Shaping a nanobody against a Lactococcus Spx/MgsR family protein

A surface that mixes positive charge with exposed aromatic rings asks two things of a binder. Its arginines and lysines need polar partners at the right distance, while its tryptophans and phenylalanines need close-fitting cover from water. This mostly helical site, on an Spx/MgsR family RNA polymerase-binding regulatory protein from Lactococcus, poses both problems. The binder is a nanobody of 117 residues. Every structure and binding verdict here comes from computation, not from experiment.

Target sequence: MIKVFVKPGSGSCRSAIKWFKKLDIPFQLIQLKDLSKEDLIHILSLTDQGVNQLITQNRGNSSAKGYQVRKHMDESASFDDLLELIRAHPETIKAPIITDEHKLLIGYNDEEIRTFIPRIKRDLQWQQFLH

Starting nanobody sequence: EVQLVESGGGLVQTGGSLRLSCTASGSISSFLIVGWYRQVPGTQYELVAGIDFGDDIKYEDSVKGRFTISRDNAKNTLYLQMNSLKPEDTGMYYCAGLTDDDPDPSWGQGTQVTVSS

Co-folded model of the target and the binder:
């Protein structure tokens, strides 16, 4: 099942949602404020660099809150505390986060997002092109 | 709207070779599928070759083994290398591309390929 994790006020999140809907690709939309423990574990398992890969590099408050999330990980606080910090400050997280069982895409990229097109849908696109 | 422009057509003898090029006004990588069609005047359009965003390639049976489609994203160009040309390959060759925005492919203006006996 494809999952799209989003935050308010993000143009990239809107672009990703529009893309999946336009192509009629099923997905579950999840707000970062409602992030589950299981989903966070799964996202992190697909990263090379853990939570650091998820933290936005924005200036201002988002950068300061992102530093606090990274500092939390360095201080070895509980996983539940990390989860609650992310839920409380979704602005510190790069979004959208797009996953399936094996793949992770952070942010909207119109070439990489195509890796989420199911084989049956790719076959339909070929049929459309051929006619 | 992305425009497609073909080039490289011409007159060639049977057994010869041509290389067609297609450039896009936008990015060639923006297409879900991009490829080549041909038409002999008075006949239906015929797919020659196509390549999708994941590099899956399809060829029409009569050109398989003789023609090679390729895409160079750095040069923003689609190619069709046509070898061992036959008079039956004579026609107008069109570059076409399918985007995720439009159910119908976009088409170029075409380039003439004429294969003499």
């Amino acid at each position: 099942m494809i999952k799209v994790f989003v935050k308010p006020g993000s143009g990239s999140c809107r672009s990703a949602i529009k893309w999946f809907k336009k192509l009629d690709i099923p997905f579950q939309l999840i707000q970062l404020k409602d992030l589950s423990k299981e989903d966070l574990i799964h996202i992190l398992s697909l990263t090379d660099q853990g939570v650091n890969q998820l933290i936005t590099q924005n200036r201002g408050n988002s950068s300061a809150k992102g530093y606090q999330v990274r500092k939390h990980m360095d201080e070895s606080a509980s996983f539940d505390d990390l989860l609650e910090l992310i839920r409380a400050h979704p602005e510190t997280i790069k979004a959208p986060i797009i996953t399936d069982e094996h793949k992770l895409l952070i942010g909207y990229n119109d070439e990489e997002i195509r890796t989420f097109i199911p084989r049956i849908k790719r076959d339909l696109q070929w049929q459309q092109f051929l006619h | 709207e992305v425009q497609l422009v073909e080039s490289g057509g011409g007159l060639v003898q049977t057994g010869g070779s041509l290389r067609l090029s297609c450039t896009a006004s936008g990015s060639i990588s923006s297409f879900l599928i991009v490829g080549w069609y041909r038409q002999v005047p008075g006949t239906q359009y015929e797919l020659v070759a196509g390549i999708d965003f994941g590099d899956d390639i399809k060829y029409e049976d009569s050109v398989k083994g003789r023609f090679t489609i390729s895409r160079d994203n750095a040069k923003n160009t689609l190619y069709l290398q046509m070898n061992s040309l036959k008079p039956e390959d004579t026609g107008m060759y069109y570059c076409a591309g399918l985007t995720d925005d439009d159910p119908d492919p976009s088409w170029g203006q075409g380039t003439q390929v004429t294969v003499s006996s």

Numbering runs sequentially along each chain and follows no antibody scheme. Substitutions are always in the binder, and each mutant is made from the running best, initially the starting design.

The first mutant combines Lys58Leu in CDR2 with Leu98Gln in CDR3. Lys58 rests against target Trp126, and Leu98 against target Gln125, Gln128 and Phe129. Predicted binding strength is lower than for the running best, so both are dropped. The model cannot place this mutant reliably, leaving its contacts unknown. A polar amide may cover Phe129 poorly, but the lost lysine could matter too.

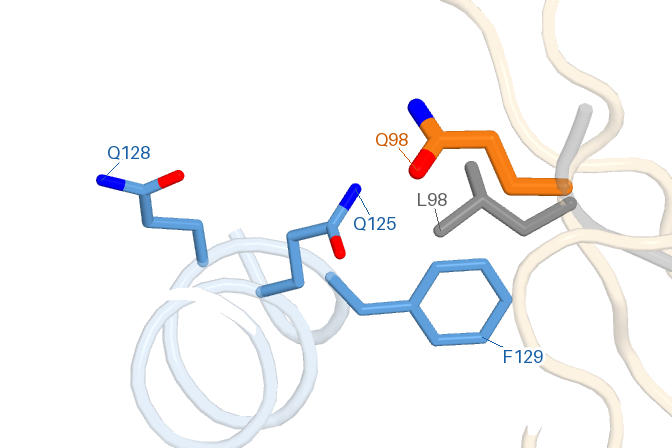
Leu98Gln near target Gln125, Gln128 and Phe129, with the old side chain gray, the new one orange and target residues blue. In every panel, a dashed line is a polar contact in that particular model; the description keeps to bonds found in a majority of the models.

Ile33Thr alters a CDR1 residue nestled against target Gln125, Trp126 and Phe129. The short version: likely worse binding, and Ile33 stays. No dependable bound structure emerges. Threonine keeps the branched shape but is smaller and carries a hydroxyl, which probably makes it a poorer fit against the aromatic rings.

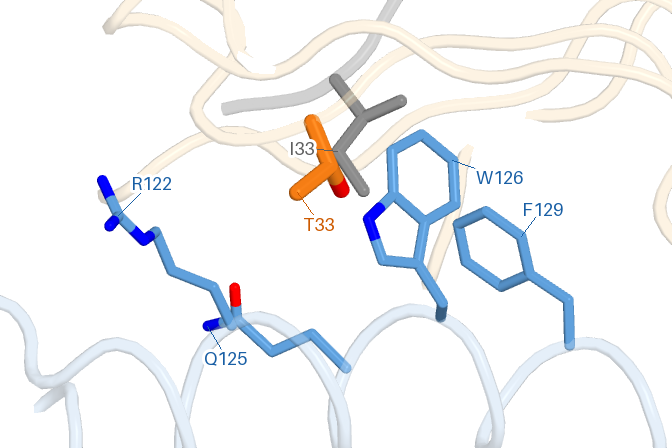
Ile33Thr with target Arg122, Gln125, Trp126 and Phe129.

Phe53Tyr and Asp56Gly both fall in CDR2. Phe53 lies against target Arg114, Ile117 and Arg122, while Asp56 forms salt bridges with target Arg119 and Arg122. Checked in silico, the pair looks like a downgrade and is set aside. Its placement is uncertain. Glycine cannot make those salt bridges, a plausible cost, though the tyrosine's effect cannot be separated out.

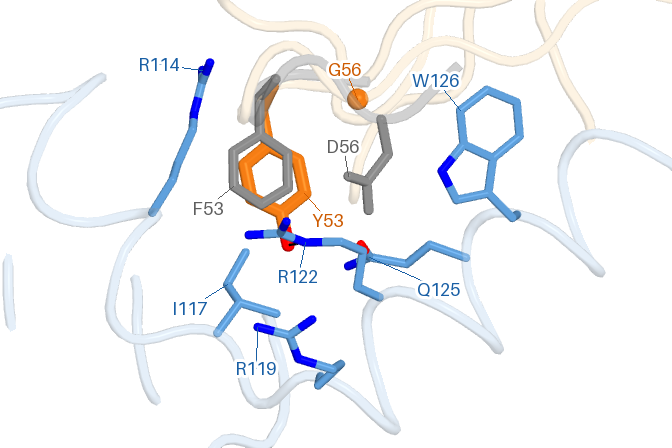
Phe53Tyr and Asp56Gly with target Arg114, Ile117, Arg119, Arg122, Gln125 and Trp126.

Ser30Val changes a CDR1 residue that has a backbone hydrogen bond with target Arg114. Computed binding strength seems level with the running best, which keeps its serine. A backbone bond could survive a change of side chain, but the modelled complex is too uncertain to confirm that.

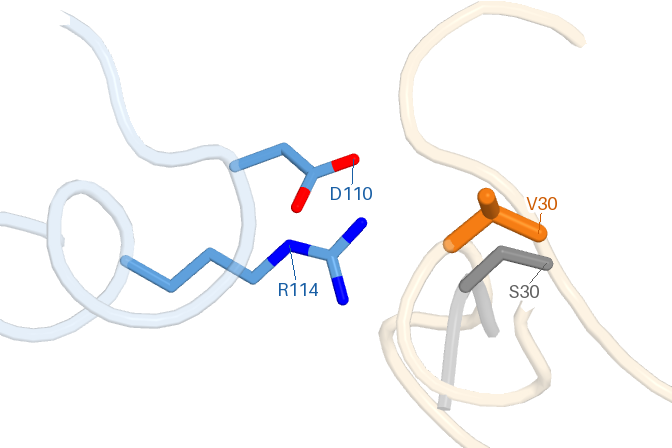
Ser30Val beside target Asp110 and Arg114.

Asp56Glu and Asp100Glu each lengthen an acid by one carbon. Asp56 pairs with target Arg119 and Arg122; Asp100, in CDR3, hydrogen bonds to target Trp19 and touches Leu23. The prediction in brief: much better binding, making this the running best. Both glutamates keep the old contacts. Glu56 also lies against target Trp126 and hydrogen bonds to it, and Glu100 gains a salt bridge with target Arg114. Extra reach seems to bring new partners into range without sacrificing charge, although the two substitutions share the credit.

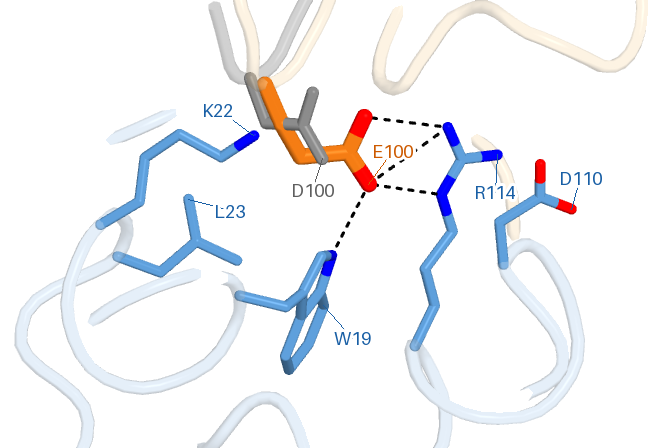
Asp100Glu among target Trp19, Lys22, Leu23, Asp110 and Arg114.

Leu98Trp enlarges a residue that, in this running best, leans on target Phe129. In the calculation it looks like a large downgrade and is discarded. No trustworthy complex results. Tryptophan is hydrophobic, but its rigid double ring may be too big for the space. Together with the earlier glutamine, this hints that the position prefers a compact nonpolar side chain.

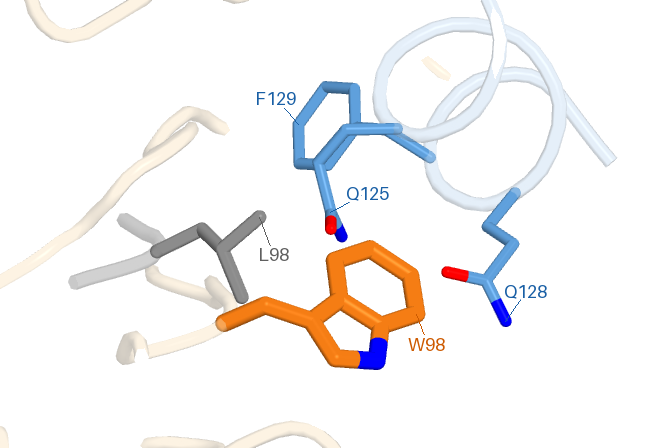
Leu98Trp near target Gln125, Gln128 and Phe129.

Leu32Trp in CDR1 comes with Ile51Tyr in CDR2. Leu32 sits against target Arg114 and Gln125, whereas Ile51 only grazes target Trp126. Predicted binding strength is far lower than for the running best, and neither is kept. The model finds no convincing arrangement. Either bulky ring could crowd the interface or disturb the binder's own loops.

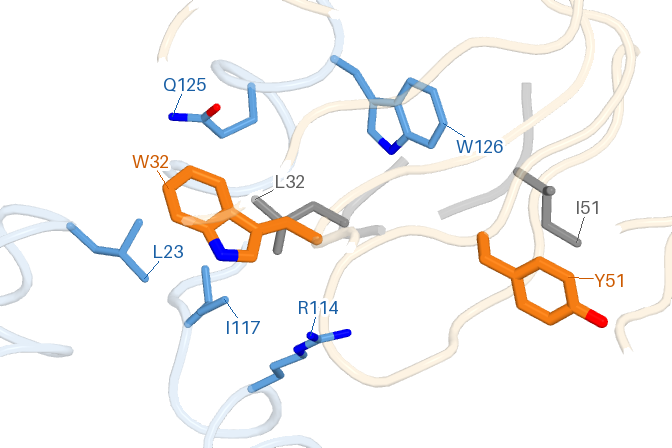
Leu32Trp and Ile51Tyr with target Leu23, Arg114, Ile117, Gln125 and Trp126.

The next mutant carries Ile33Phe and Gly54Gln. Ile33 contacts target Gln125, Trp126 and Phe129, and Gly54 in CDR2 just brushes target Arg122. In short, much worse binding is expected, so both are dropped. The binding geometry is unresolved. Since threonine also fared poorly at position 33, isoleucine may fit there closely, but the glutamine could contribute to this loss.

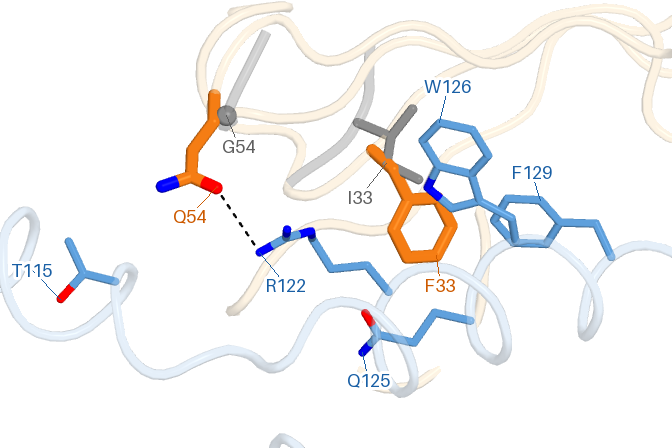
Ile33Phe and Gly54Gln with target Thr115, Arg122, Gln125, Trp126 and Phe129.

Phe53Asp is paired with Asp101Gly. Phe53 covers target Arg114, Ile117 and Arg122, and Asp101 in CDR3 forms a salt bridge with target Lys22. Modelling points to a steep downgrade, and the running best stands. There is no reliable structure to inspect. An acid near arginines sounds attractive, but this mutant gives up both a broad ring and the charge facing Lys22, and either loss could be responsible.

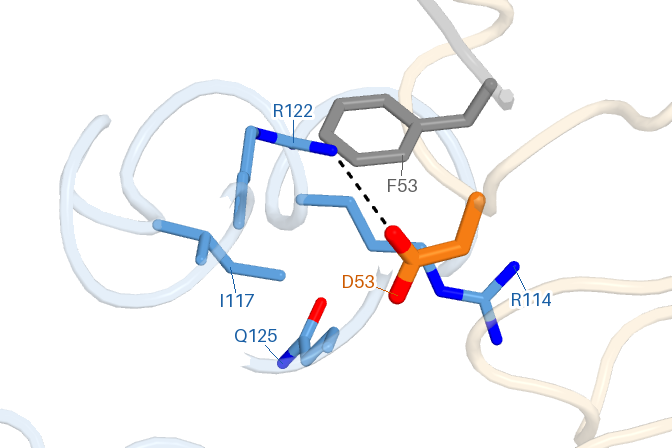
Phe53Asp with target Arg114, Ile117, Arg122 and Gln125.

Leu32Gln puts an amide in place of the leucine touching target Arg114 and Gln125. Computed binding strength falls far below that of the running best, so Leu32 remains. Gln32 still touches Gln125 and now hydrogen bonds to it, and binder Asp101 settles against target Lys22, but position 32 loses contact with Arg114. The new bond apparently cannot repay the lost nonpolar fit, perhaps because an amide must shed water to make it.

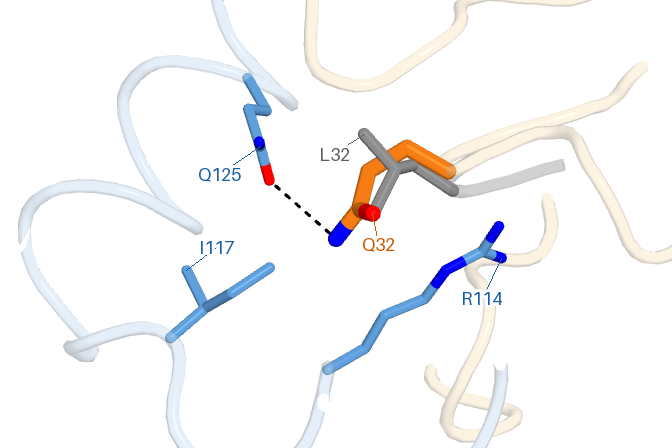
Leu32Gln beside target Arg114, Ile117 and Gln125.

Leu98Ile moves the branch point of the side chain resting on target Phe129. The short version: likely better binding, and Ile98 joins the running best. Isoleucine still contacts Phe129, while binder Ala96 ceases to, so the contacts do not explain the gain. Branching nearer the backbone may steady the loop while preserving the modest size and nonpolar character that tryptophan and glutamine did not.

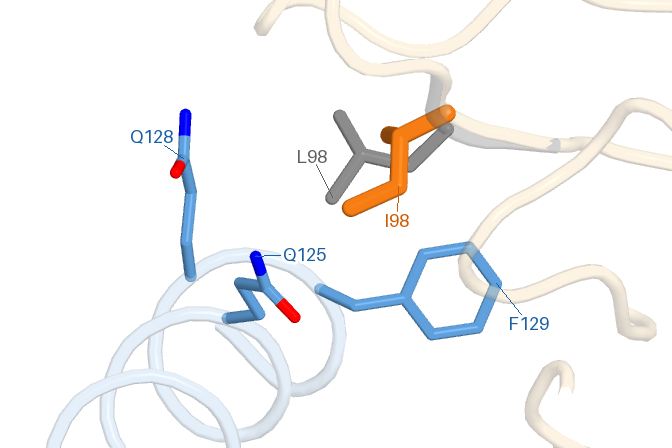
Leu98Ile near target Gln125, Gln128 and Phe129.

Phe53Trp and Gly54Asp change neighbors in CDR2. Phe53 lies against target Arg114, Ile117 and Arg122, and Gly54 has only a glancing contact with Arg122. Checked in silico, the pair looks like an upgrade, and both are carried forward. Trp53 retains the old contacts and extends to target Thr115, while Asp54 presses against Arg122 and forms a salt bridge with it. A wider ring and a complementary charge are both plausible contributors. The earlier tyrosine and aspartate at 53, and glutamine at 54, all came with other substitutions, so they cannot tell us which matters more.

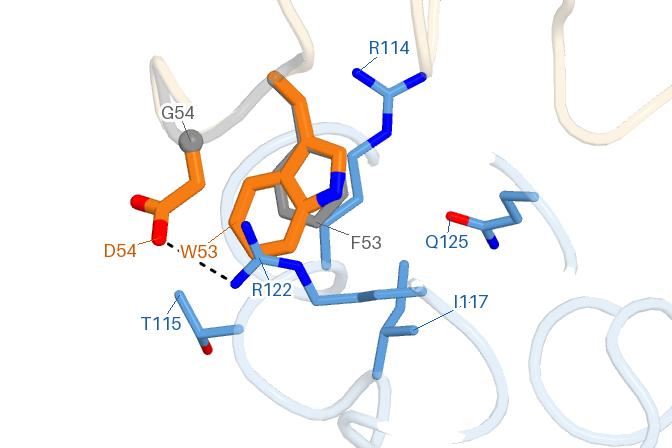
Phe53Trp and Gly54Asp with target Arg114, Thr115, Ile117, Arg122 and Gln125.

Val34Ser in CDR1 accompanies Lys58Arg. Val34 scarcely reaches target Phe129, and Lys58 rests against target Trp126. Predicted binding strength is about level with the running best, which stays unchanged. Ser34 remains marginal to the interface. Arg58 keeps the Trp126 contact but brings its positive charge near target Arg119, and binder Glu56 loses its hydrogen bond to Trp126. These apparent drawbacks may be small or offset.

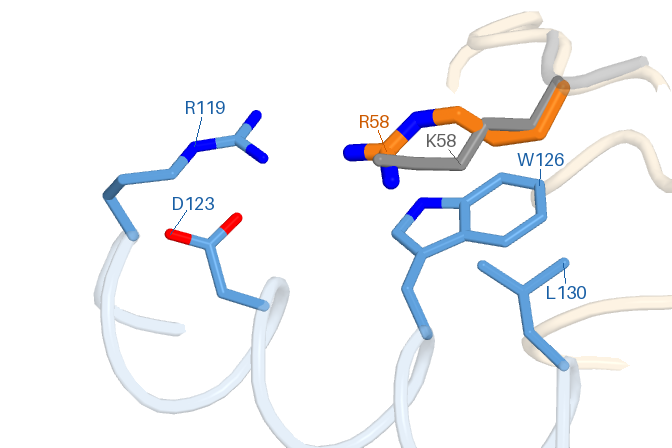
Lys58Arg with target Arg119, Asp123, Trp126 and Leu130.

Another mutant joins Lys58Arg to Thr99Ser. Lys58 again starts against target Trp126, while Thr99 in CDR3 has no lasting contact with the target. The computed verdict: likely no change, and neither is adopted. Ser99 makes no steady contact either. Arg58 once more touches Trp126 and approaches Arg119, with the same Glu56 hydrogen bond lost. The repeat suggests that either long, basic side chain can serve at position 58.

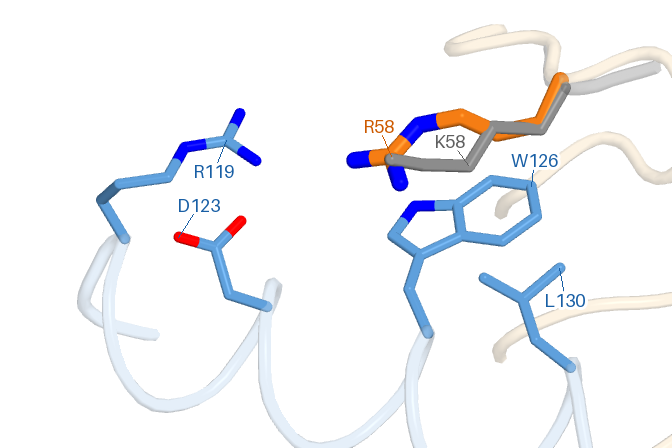
Lys58Arg, from the mutant with Thr99Ser, beside target Arg119, Asp123, Trp126 and Leu130.

Lys58Asp and Ile98Asn replace the residues lying against target Trp126 and Phe129, respectively. In the model this looks like a major downgrade, and both are rejected. The complex cannot be placed with confidence. Short polar side chains probably cover the rings poorly, even though aspartate suits the site's overall charge. As in the first mutant, positions 58 and 98 change together, so the blame cannot be divided.

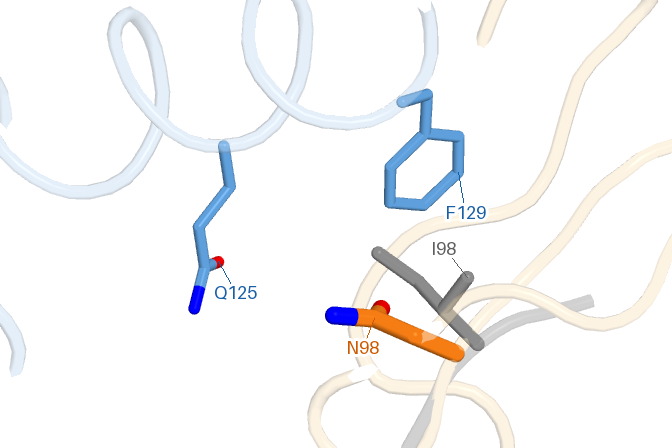
Ile98Asn near target Gln125 and Phe129.

The best design overall carries Phe53Trp, Gly54Asp, Asp56Glu, Leu98Ile and Asp100Glu. It is predicted to bind far better than the starting nanobody, and its interface is modelled with confidence.

Final nanobody sequence: EVQLVESGGGLVQTGGSLRLSCTASGSISSFLIVGWYRQVPGTQYELVAGIDWDDEIKYEDSVKGRFTISRDNAKNTLYLQMNSLKPEDTGMYYCAGITEDDPDPSWGQGTQVTVSS

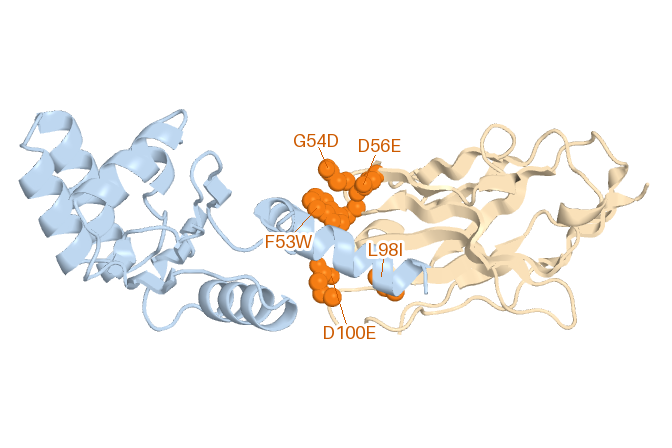
The final complex, with the target pale blue, the binder pale orange and side chains that differ from the start shown as orange spheres.

For this target, the predictions favor acids that can reach its basic residues. Binder Asp52, Asp54 and Glu56 gather around target Arg122, with Glu56 also reaching Arg119. Binder Glu100 pairs with target Arg114 and hydrogen bonds to Trp19, and binder Asp101 meets target Lys22. The largest predicted gain comes from having glutamate at 56 and 100 together. Binder Ser29 and Ser30 add hydrogen bonds to target Glu111 and Arg114.

Between these charges, the predictions favor fitted nonpolar surfaces: a broad ring at binder position 53, leucine at 32 against target Arg114 and Gln125, isoleucine at 33 against target Trp126 and Phe129, and isoleucine at 98 against Phe129. Framework Tyr37 and Leu47 also cover that phenylalanine, though neither is varied here, and a long lysine or arginine at 58 lies against Trp126. The predictions argue against polar replacements at 32, 33 and 98, large rings at those same positions, and removing the acids at 56 or 101, although several of these warnings rest on paired substitutions.